Designing an antibody Fv against a gamma carbonic anhydrase family protein

The target is a gamma carbonic anhydrase family protein from Candidatus Marinimicrobia. Its site is mostly loops, with acidic and basic side chains set among hydrophobic ones.

Target sequence: MIIRPYQGKTPKIHPTAWIAENAVIIGDVEIGPRVNIWYNVVIRGDLNRIVIGAETNVQDGVIIHVESEDGPCLIGKRVTVGHAAIVHGCRVGDHALIGMGATVLSWADLGAGCLIAGNALIKEREIVPARTLWAGVPAKQRGEVNDEMFSRMSEGCDHYLHLADEYQRQDS

Starting Fv: VH: EVQLVQSGGGLVKPGGSLRLSCAASGITLSDYPTSWVRQAPGKGLEWVSVILVSGFTDYADSVKGRFTISRDNSKNTLYLQMNSLRAEDTAVYYCARGLTEDNTPHGFEYWGQGTLVTVSS VL: DIQMTQSPSSLSASVGDRVTITCRASQSIKKYANWYQQKPGKAPKLLIYAASNLHSGVPSRFSGSGSETEFTLTISSLHPDDFATYYCQQDYGFFGTTFGQGTKVEIK

Computed backbone of the complex, before any changes:
């Protein structure tokens, strides 16, 4: 893995986090307990800060970046960031799922437990209410996240925690 | 019609605690960023705290670590828990929010009526 | 922190006067400055948002201009109802906001 400071700020990574060997993490980045960061992920907190809450999984090829002018990227606990998603200068509430290939643009505010469908585009400054399902380009609300869907999202998060434990055992 | 009705103020000694409430009608608070703004007697407006739709919060440096903003979605109510109160926290406290469906800045369109908090020996 | 500095802190004027209040930001806030009117014992009232947009129900004698770091509120012809304290505010940020210190407009 590549861990690089930028302008005197070094990534702060909780000891229980698991990070794939070819992930890139730069600058003002805080990574919480049991966060798992997969292959070819780039997290670049150079122009502003990035915070990733506990037990969040950041899947292969995800790009996380920021806006210089008051655009930190803040990601809550137990969030799933699907393969190749782009998460840029926005806020992502706890338990959200960002589908593979989705793009979340600057200053968006995603409510807890929301589901962003694969390849969806969340526009700059969009507000996504809690427990809502959004899809399309540009994304629009298509439904709500019921308890069964929420439970499956939680199981997916647990799956990645177990998978990270397996990878960590192989590394030791 | 949108209304923000405040309660919970009063007189308290330094070091004490109070919880302010802001009950909303005509809107769903969890769909919008919502703030507390205060005004000391004879002074200007000072932003205190915000809670975002995502649930992330932020605070003015003067209250960080002592005040906690929260939201109860089932009661459509915003709270400000104030601990370790100081004389300089004496002010009228307002809850306030904008009325946009996105984060495009539009200022605070709606305000509660204000609640006086007095911190005095 | 983005500081907002208003000028003047107070002024005396007569009904019918043109009044101009200026607000400076410590860094660029693009167009994201707002203006409020506040009367004693009342909550602030939004007048202008995003530098120049008149909020619904606000009389057309109020106008705003500016961008980046310098912003102006103008009252083209003062009415008796306009004697109040005026505040600018930046809400450019993802978080928090800051207000100017206020400008009191008094009867001459």

All structures and binding outcomes here are computed, not measured. Numbering is sequential along each chain. Antibody residues are marked heavy or light, and unmarked residues belong to the target.

At the start, heavy Leu52, Val53 and Ser54 in CDR-H2 gather around Arg91 and Asp109, while heavy Phe56 lies against Leu74, Ile75 and Arg91. Heavy Pro33 meets Ile127, and heavy Asn103 and Pro105 in CDR-H3 reach Arg125. The light chain covers the acidic pair Glu69 and Asp70.

The first variant, heavy D31N, scores far above the start and becomes the running best. The aspartate grazes Ile127 and Pro129, the asparagine grazes Pro129 and Ala130, and heavy Val53 gains packing against Pro129. Removing a charge at this nonpolar edge may help, but such faint contacts hardly explain the size of the gain.

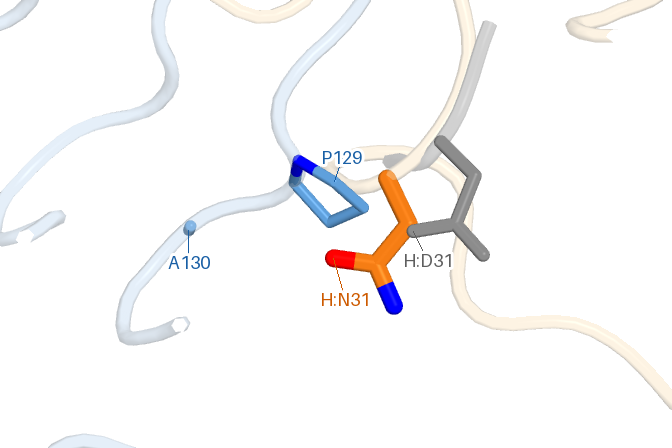
Heavy D31N near Pro129 and Ala130, with the old side chain gray, the new one orange and target residues blue. Only one of the repeated predictions is pictured each time, with dashes for its possible hydrogen bonds; the description keeps to bonds found in a majority of the models.

Heavy L52F/F56K with light F95M is predicted to diminish binding greatly. Heavy Phe52 keeps the leucine's partners, but heavy Lys56 loses Ile75 and light Met95 loses Pro72. Lysine is plausibly a poor cover for that hydrophobic strand, though its effect is not isolated.

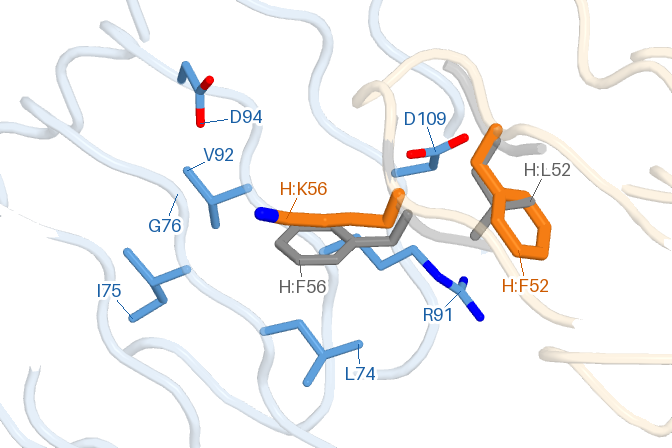
Heavy L52F/F56K with Leu74, Ile75, Arg91 and Asp109.

With heavy L52Y alone, predicted affinity decreases sharply. Tyrosine rests against Arg91 and Asp109 just as leucine does, so no lost partner accounts for this. The ring may simply be too bulky here.

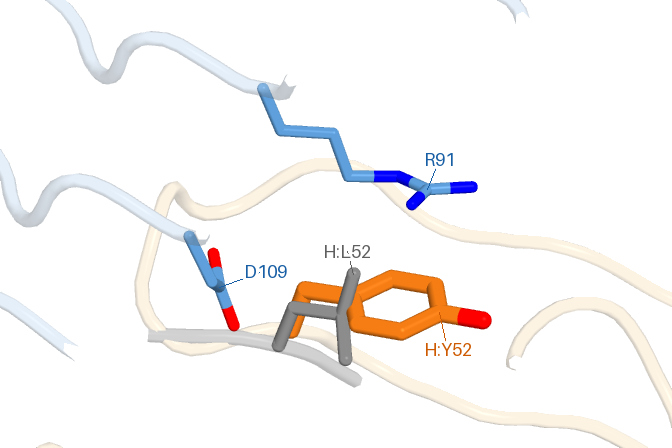
Heavy L52Y beside Arg91 and Asp109.

Heavy N103I with light Y32F/F95W scores far below the running best. Heavy Ile103 exchanges the asparagine's hydrogen bond to the Glu124 backbone for a main-chain bond to Arg125. Both new light-chain rings keep their predecessors' neighbours, but the pose shifts, making the cause hard to place.

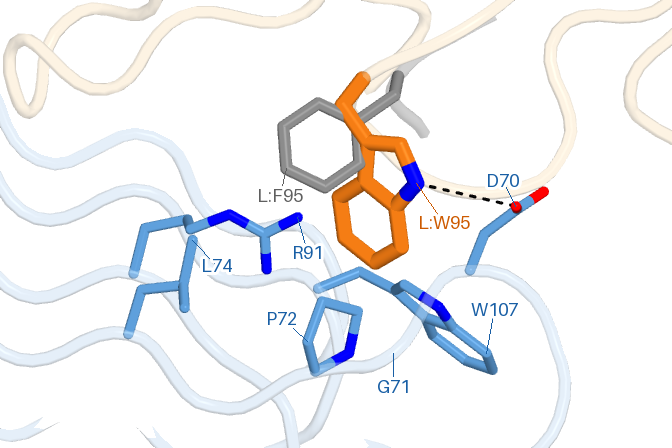
Light F95W among Asp70, Pro72, Arg91 and Trp107.

For heavy S54T/N103Q with light Q27R, the modelled interaction gets much weaker. The original residues hydrogen-bond to Asp109, the Glu124 backbone and Glu69, respectively. The variant cannot be placed reliably on the target, so its contacts are unknown.

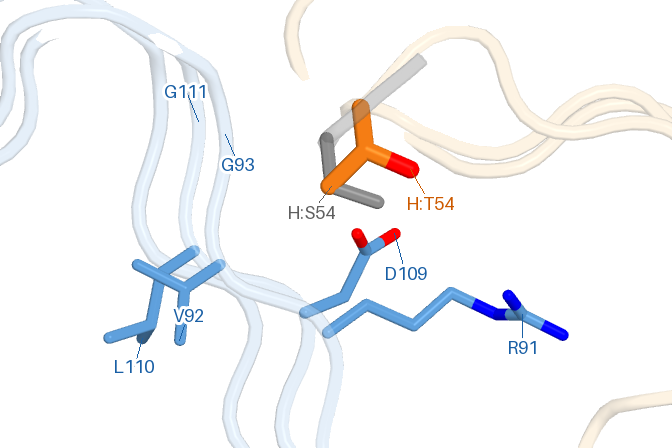
Heavy S54T with Arg91 and Asp109.

Combining heavy T100I with light Q27N/Y32E also brings a large decrease in predicted affinity. Heavy Ile100 still touches Ile127, but heavy Pro33 no longer does. The shorter light Asn27 loses the bond to Glu69, and light Glu32, despite its complementary charge, fails to hold Arg125 as the tyrosine does.

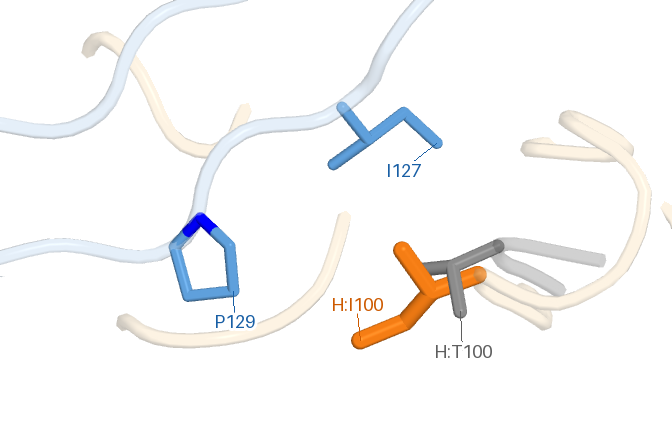
Heavy T100I near Ile127 and Pro129.

Heavy T100I with light Q27R/Y92D is predicted to boost binding, and all three are carried forward. Light Arg27 turns the hydrogen bond with Glu69 into a salt bridge, while heavy Ile100 stays on Ile127. Light Asp92 keeps a backbone bond to Arg125 but sits near the like-charged Asp70. Elsewhere, heavy Asp102 gains a salt bridge to Lys123 and heavy Asn103 a hydrogen bond to Glu126. The new polar pairs may outweigh the repulsion.

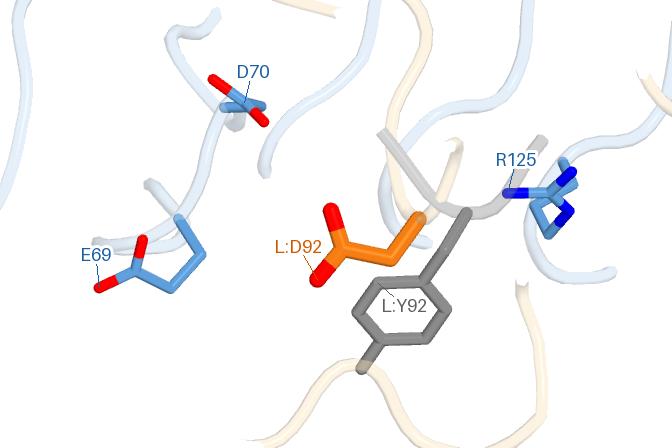
Light Y92D with Glu69, Asp70 and Arg125.

Next, heavy P33H/N103I with light Y32Q scores far below the running best. Heavy His33 keeps Ile127 and adds Asp109, but heavy Ile103 gives up the asparagine's bonds to Glu126 and Ile127. Light Gln32 and heavy Thr104 both come off Arg125, suggesting a looser grip on that whole loop.

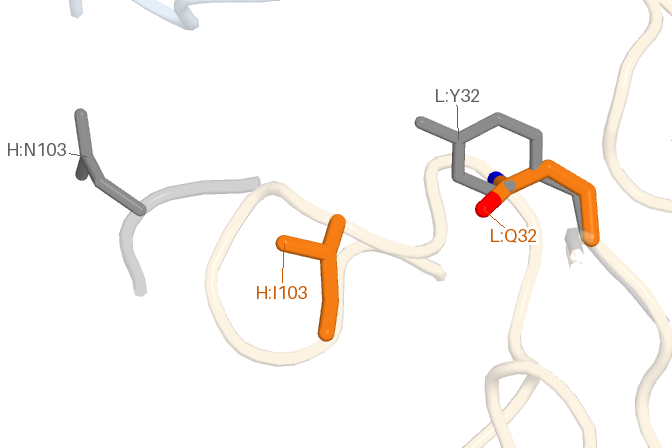
Heavy N103I and light Y32Q, with the old binder laid onto the new pose.

With light D92K/F94Y, predicted affinity increases, giving a new running best. Light Lys92 retains the backbone bond to Arg125 while removing the negative charge near Asp70, and light Asp91 gains a salt bridge to Arg125. Light Tyr94 loses most of the phenylalanine's packing, including Trp107 and Asp109. Better charge matching is thus a likely explanation, though neither replacement is tested alone.

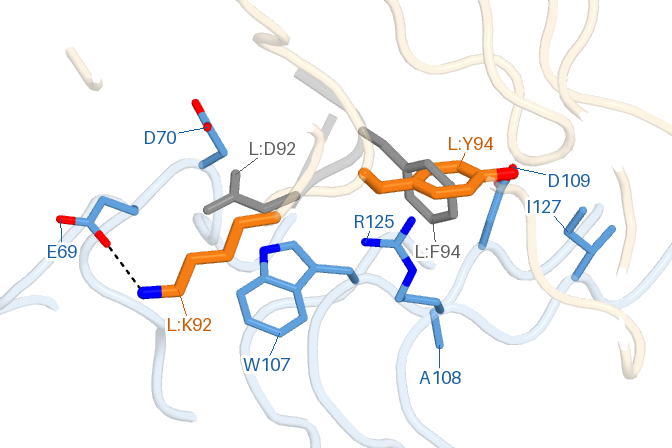
Light D92K/F94Y with Asp70, Trp107, Asp109 and Arg125.

Heavy L52P with light G93L/F95H scores about level with the running best and is not kept. Heavy Pro52 withdraws from Arg91 and Asp109, and light Asp91 loses its salt bridge. Light Leu93 now leans on Glu69 and Asp70, and light His95 adds a backbone bond to Asp70, so gains and losses may cancel.

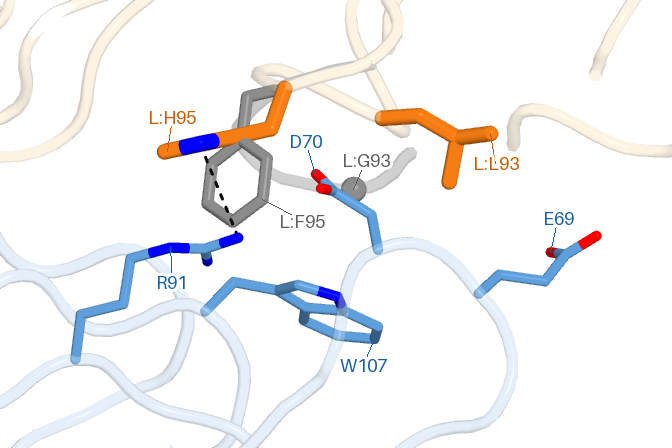
Light G93L/F95H near Glu69, Asp70 and Arg91.

Heavy L52I with light R27L/F95S leaves predicted affinity about the same, and the running best stands. Heavy Ile52 packs as leucine does, and light Ser95 hydrogen-bonds to Arg91 in place of ring contact. Light Leu27 touches Glu69 without a salt bridge, so that bridge seems dispensable in this combination.

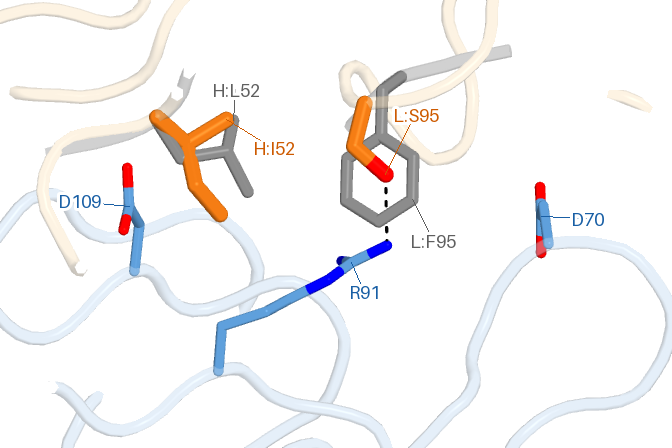
Heavy L52I and light F95S with Asp70, Arg91 and Asp109.

The single replacement heavy N103H is predicted to diminish binding. Histidine still bonds to Glu126 and picks up Arg125, but loses the asparagine's bonds to the Ile127 backbone, while heavy Asp102 parts from Lys123. The small amide probably fits this stretch of main chain better than a ring.

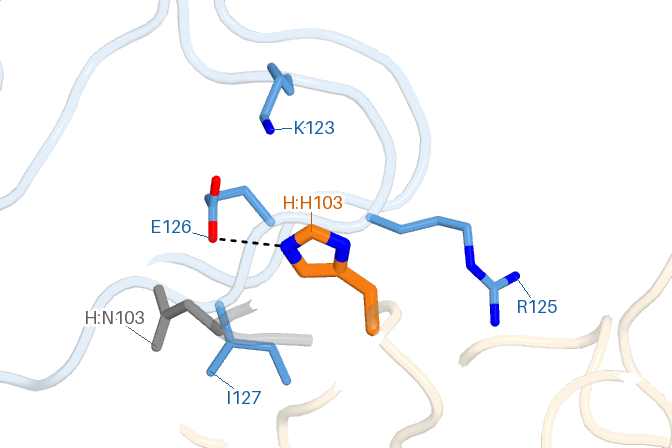
Heavy N103H with Lys123, Arg125, Glu126 and Ile127, the old binder laid onto the new pose.

With heavy S54A and light F95T/G96R, the modelled interaction gets stronger, and this variant becomes the running best. Heavy Ala54 loses the hydroxyl bond to Asp109 but keeps the backbone bond and its contact with Arg91. Light Thr95 only brushes Arg91, where the phenylalanine packs, and light Arg96, like the glycine, scarcely reaches Asp70. These contacts do not explain the gain.

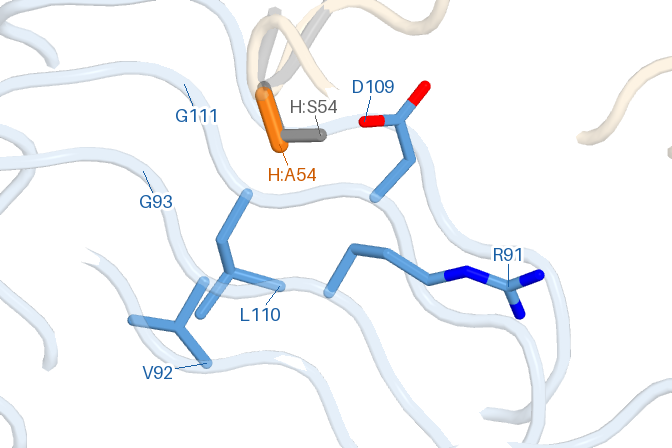
Heavy S54A beside Arg91 and Asp109.

Light Y32F on its own scores on a par with the running best and is not adopted. Either ring lies against Arg125, so the hydroxyl appears to add little.

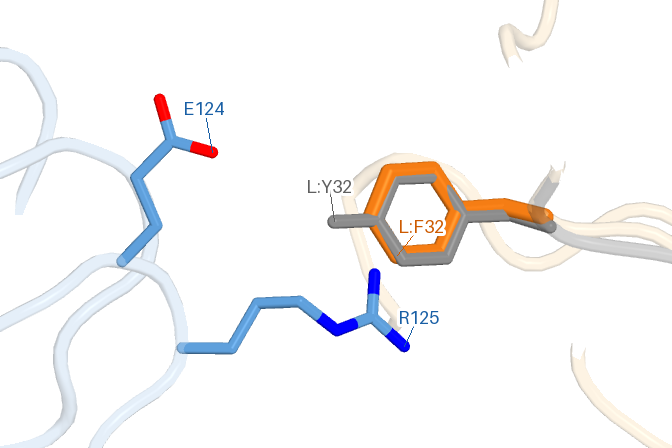
Light Y32F with Glu124 and Arg125.

For heavy L52I/N103I, predicted affinity decreases. Heavy Ile52 keeps Arg91 and Asp109. Heavy Ile103 retains the main-chain bond to Ile127 and touches Glu126 and Trp134, but cannot make the amide's hydrogen bonds. That is the likelier cause, since heavy L52I is tolerated in an earlier combination.

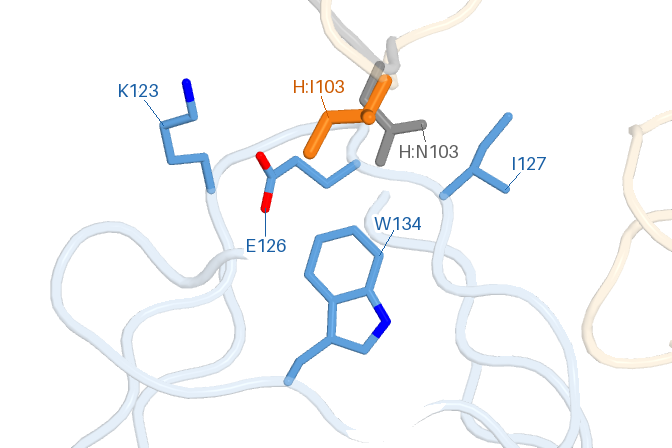
Heavy N103I among Lys123, Glu126, Ile127 and Trp134.

Heavy P33I/N103F with light G93H scores below the running best. Heavy Ile33 stays on Ile127, and light His93 bonds to Asp70 and the Glu69 backbone. Heavy Phe103 trades the amide's bonds for contact with Pro129 and Trp134, and light Asp91 loses its salt bridge. Added packing apparently does not repay the polar losses.

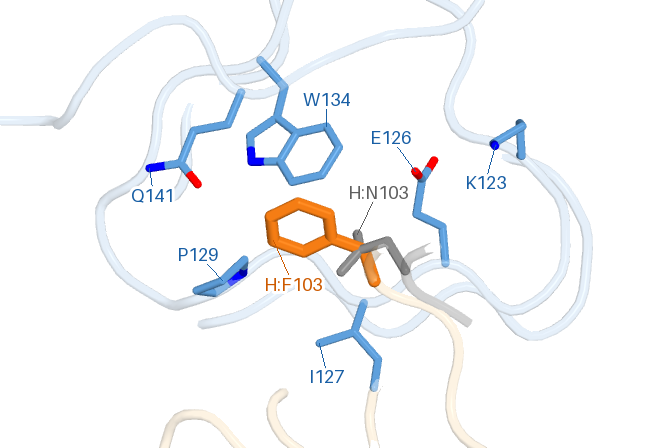
Heavy N103F with Glu126, Ile127, Pro129 and Trp134.

The best design overall carries heavy D31N/S54A/T100I and light Q27R/Y92K/F94Y/F95T/G96R. It scores far above the start, and its interface is predicted with confidence.

Final Fv: VH: EVQLVQSGGGLVKPGGSLRLSCAASGITLSNYPTSWVRQAPGKGLEWVSVILVAGFTDYADSVKGRFTISRDNSKNTLYLQMNSLRAEDTAVYYCARGLIEDNTPHGFEYWGQGTLVTVSS VL: DIQMTQSPSSLSASVGDRVTITCRASRSIKKYANWYQQKPGKAPKLLIYAASNLHSGVPSRFSGSGSETEFTLTISSLHPDDFATYYCQQDKGYTRTTFGQGTKVEIK

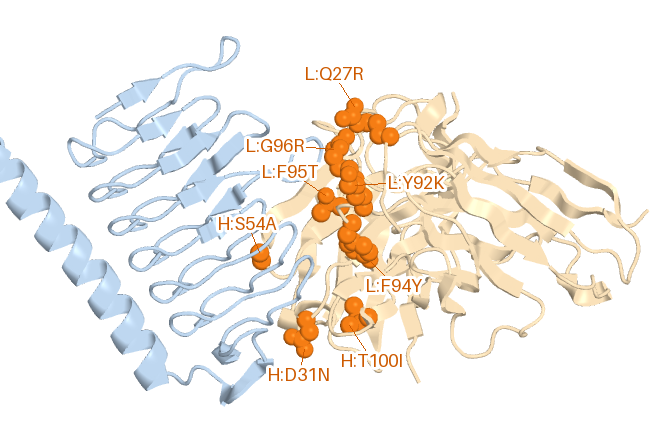
The final complex, with the target pale blue, the binder pale orange and side chains that differ from the start as orange spheres.

The predictions favor a binder that holds the loop from Lys123 to Ile127 with well-placed polar groups: heavy Asp102 at Lys123, light Asp91 at Arg125, and heavy Asn103 at Glu126 and the Ile127 backbone. An aromatic ring at light 32 supports Arg125, and heavy Pro33 and Pro105 cover Ile127. Around Arg91 and Asp109, they favor an aliphatic residue at heavy 52 and backbone bonds from heavy Val53 and a small heavy 54, with heavy Phe56 over Leu74 and Ile75. Neutral asparagine is preferred to aspartate at heavy 31. Basic residues at light 27 and 92 appear to suit Glu69 and Asp70, though that evidence comes from combined replacements. The things to avoid are a bulky aromatic at heavy 52, loss of the asparagine at heavy 103 and, less certainly, loss of the rings at heavy 56 and light 32 or an acid next to Asp70.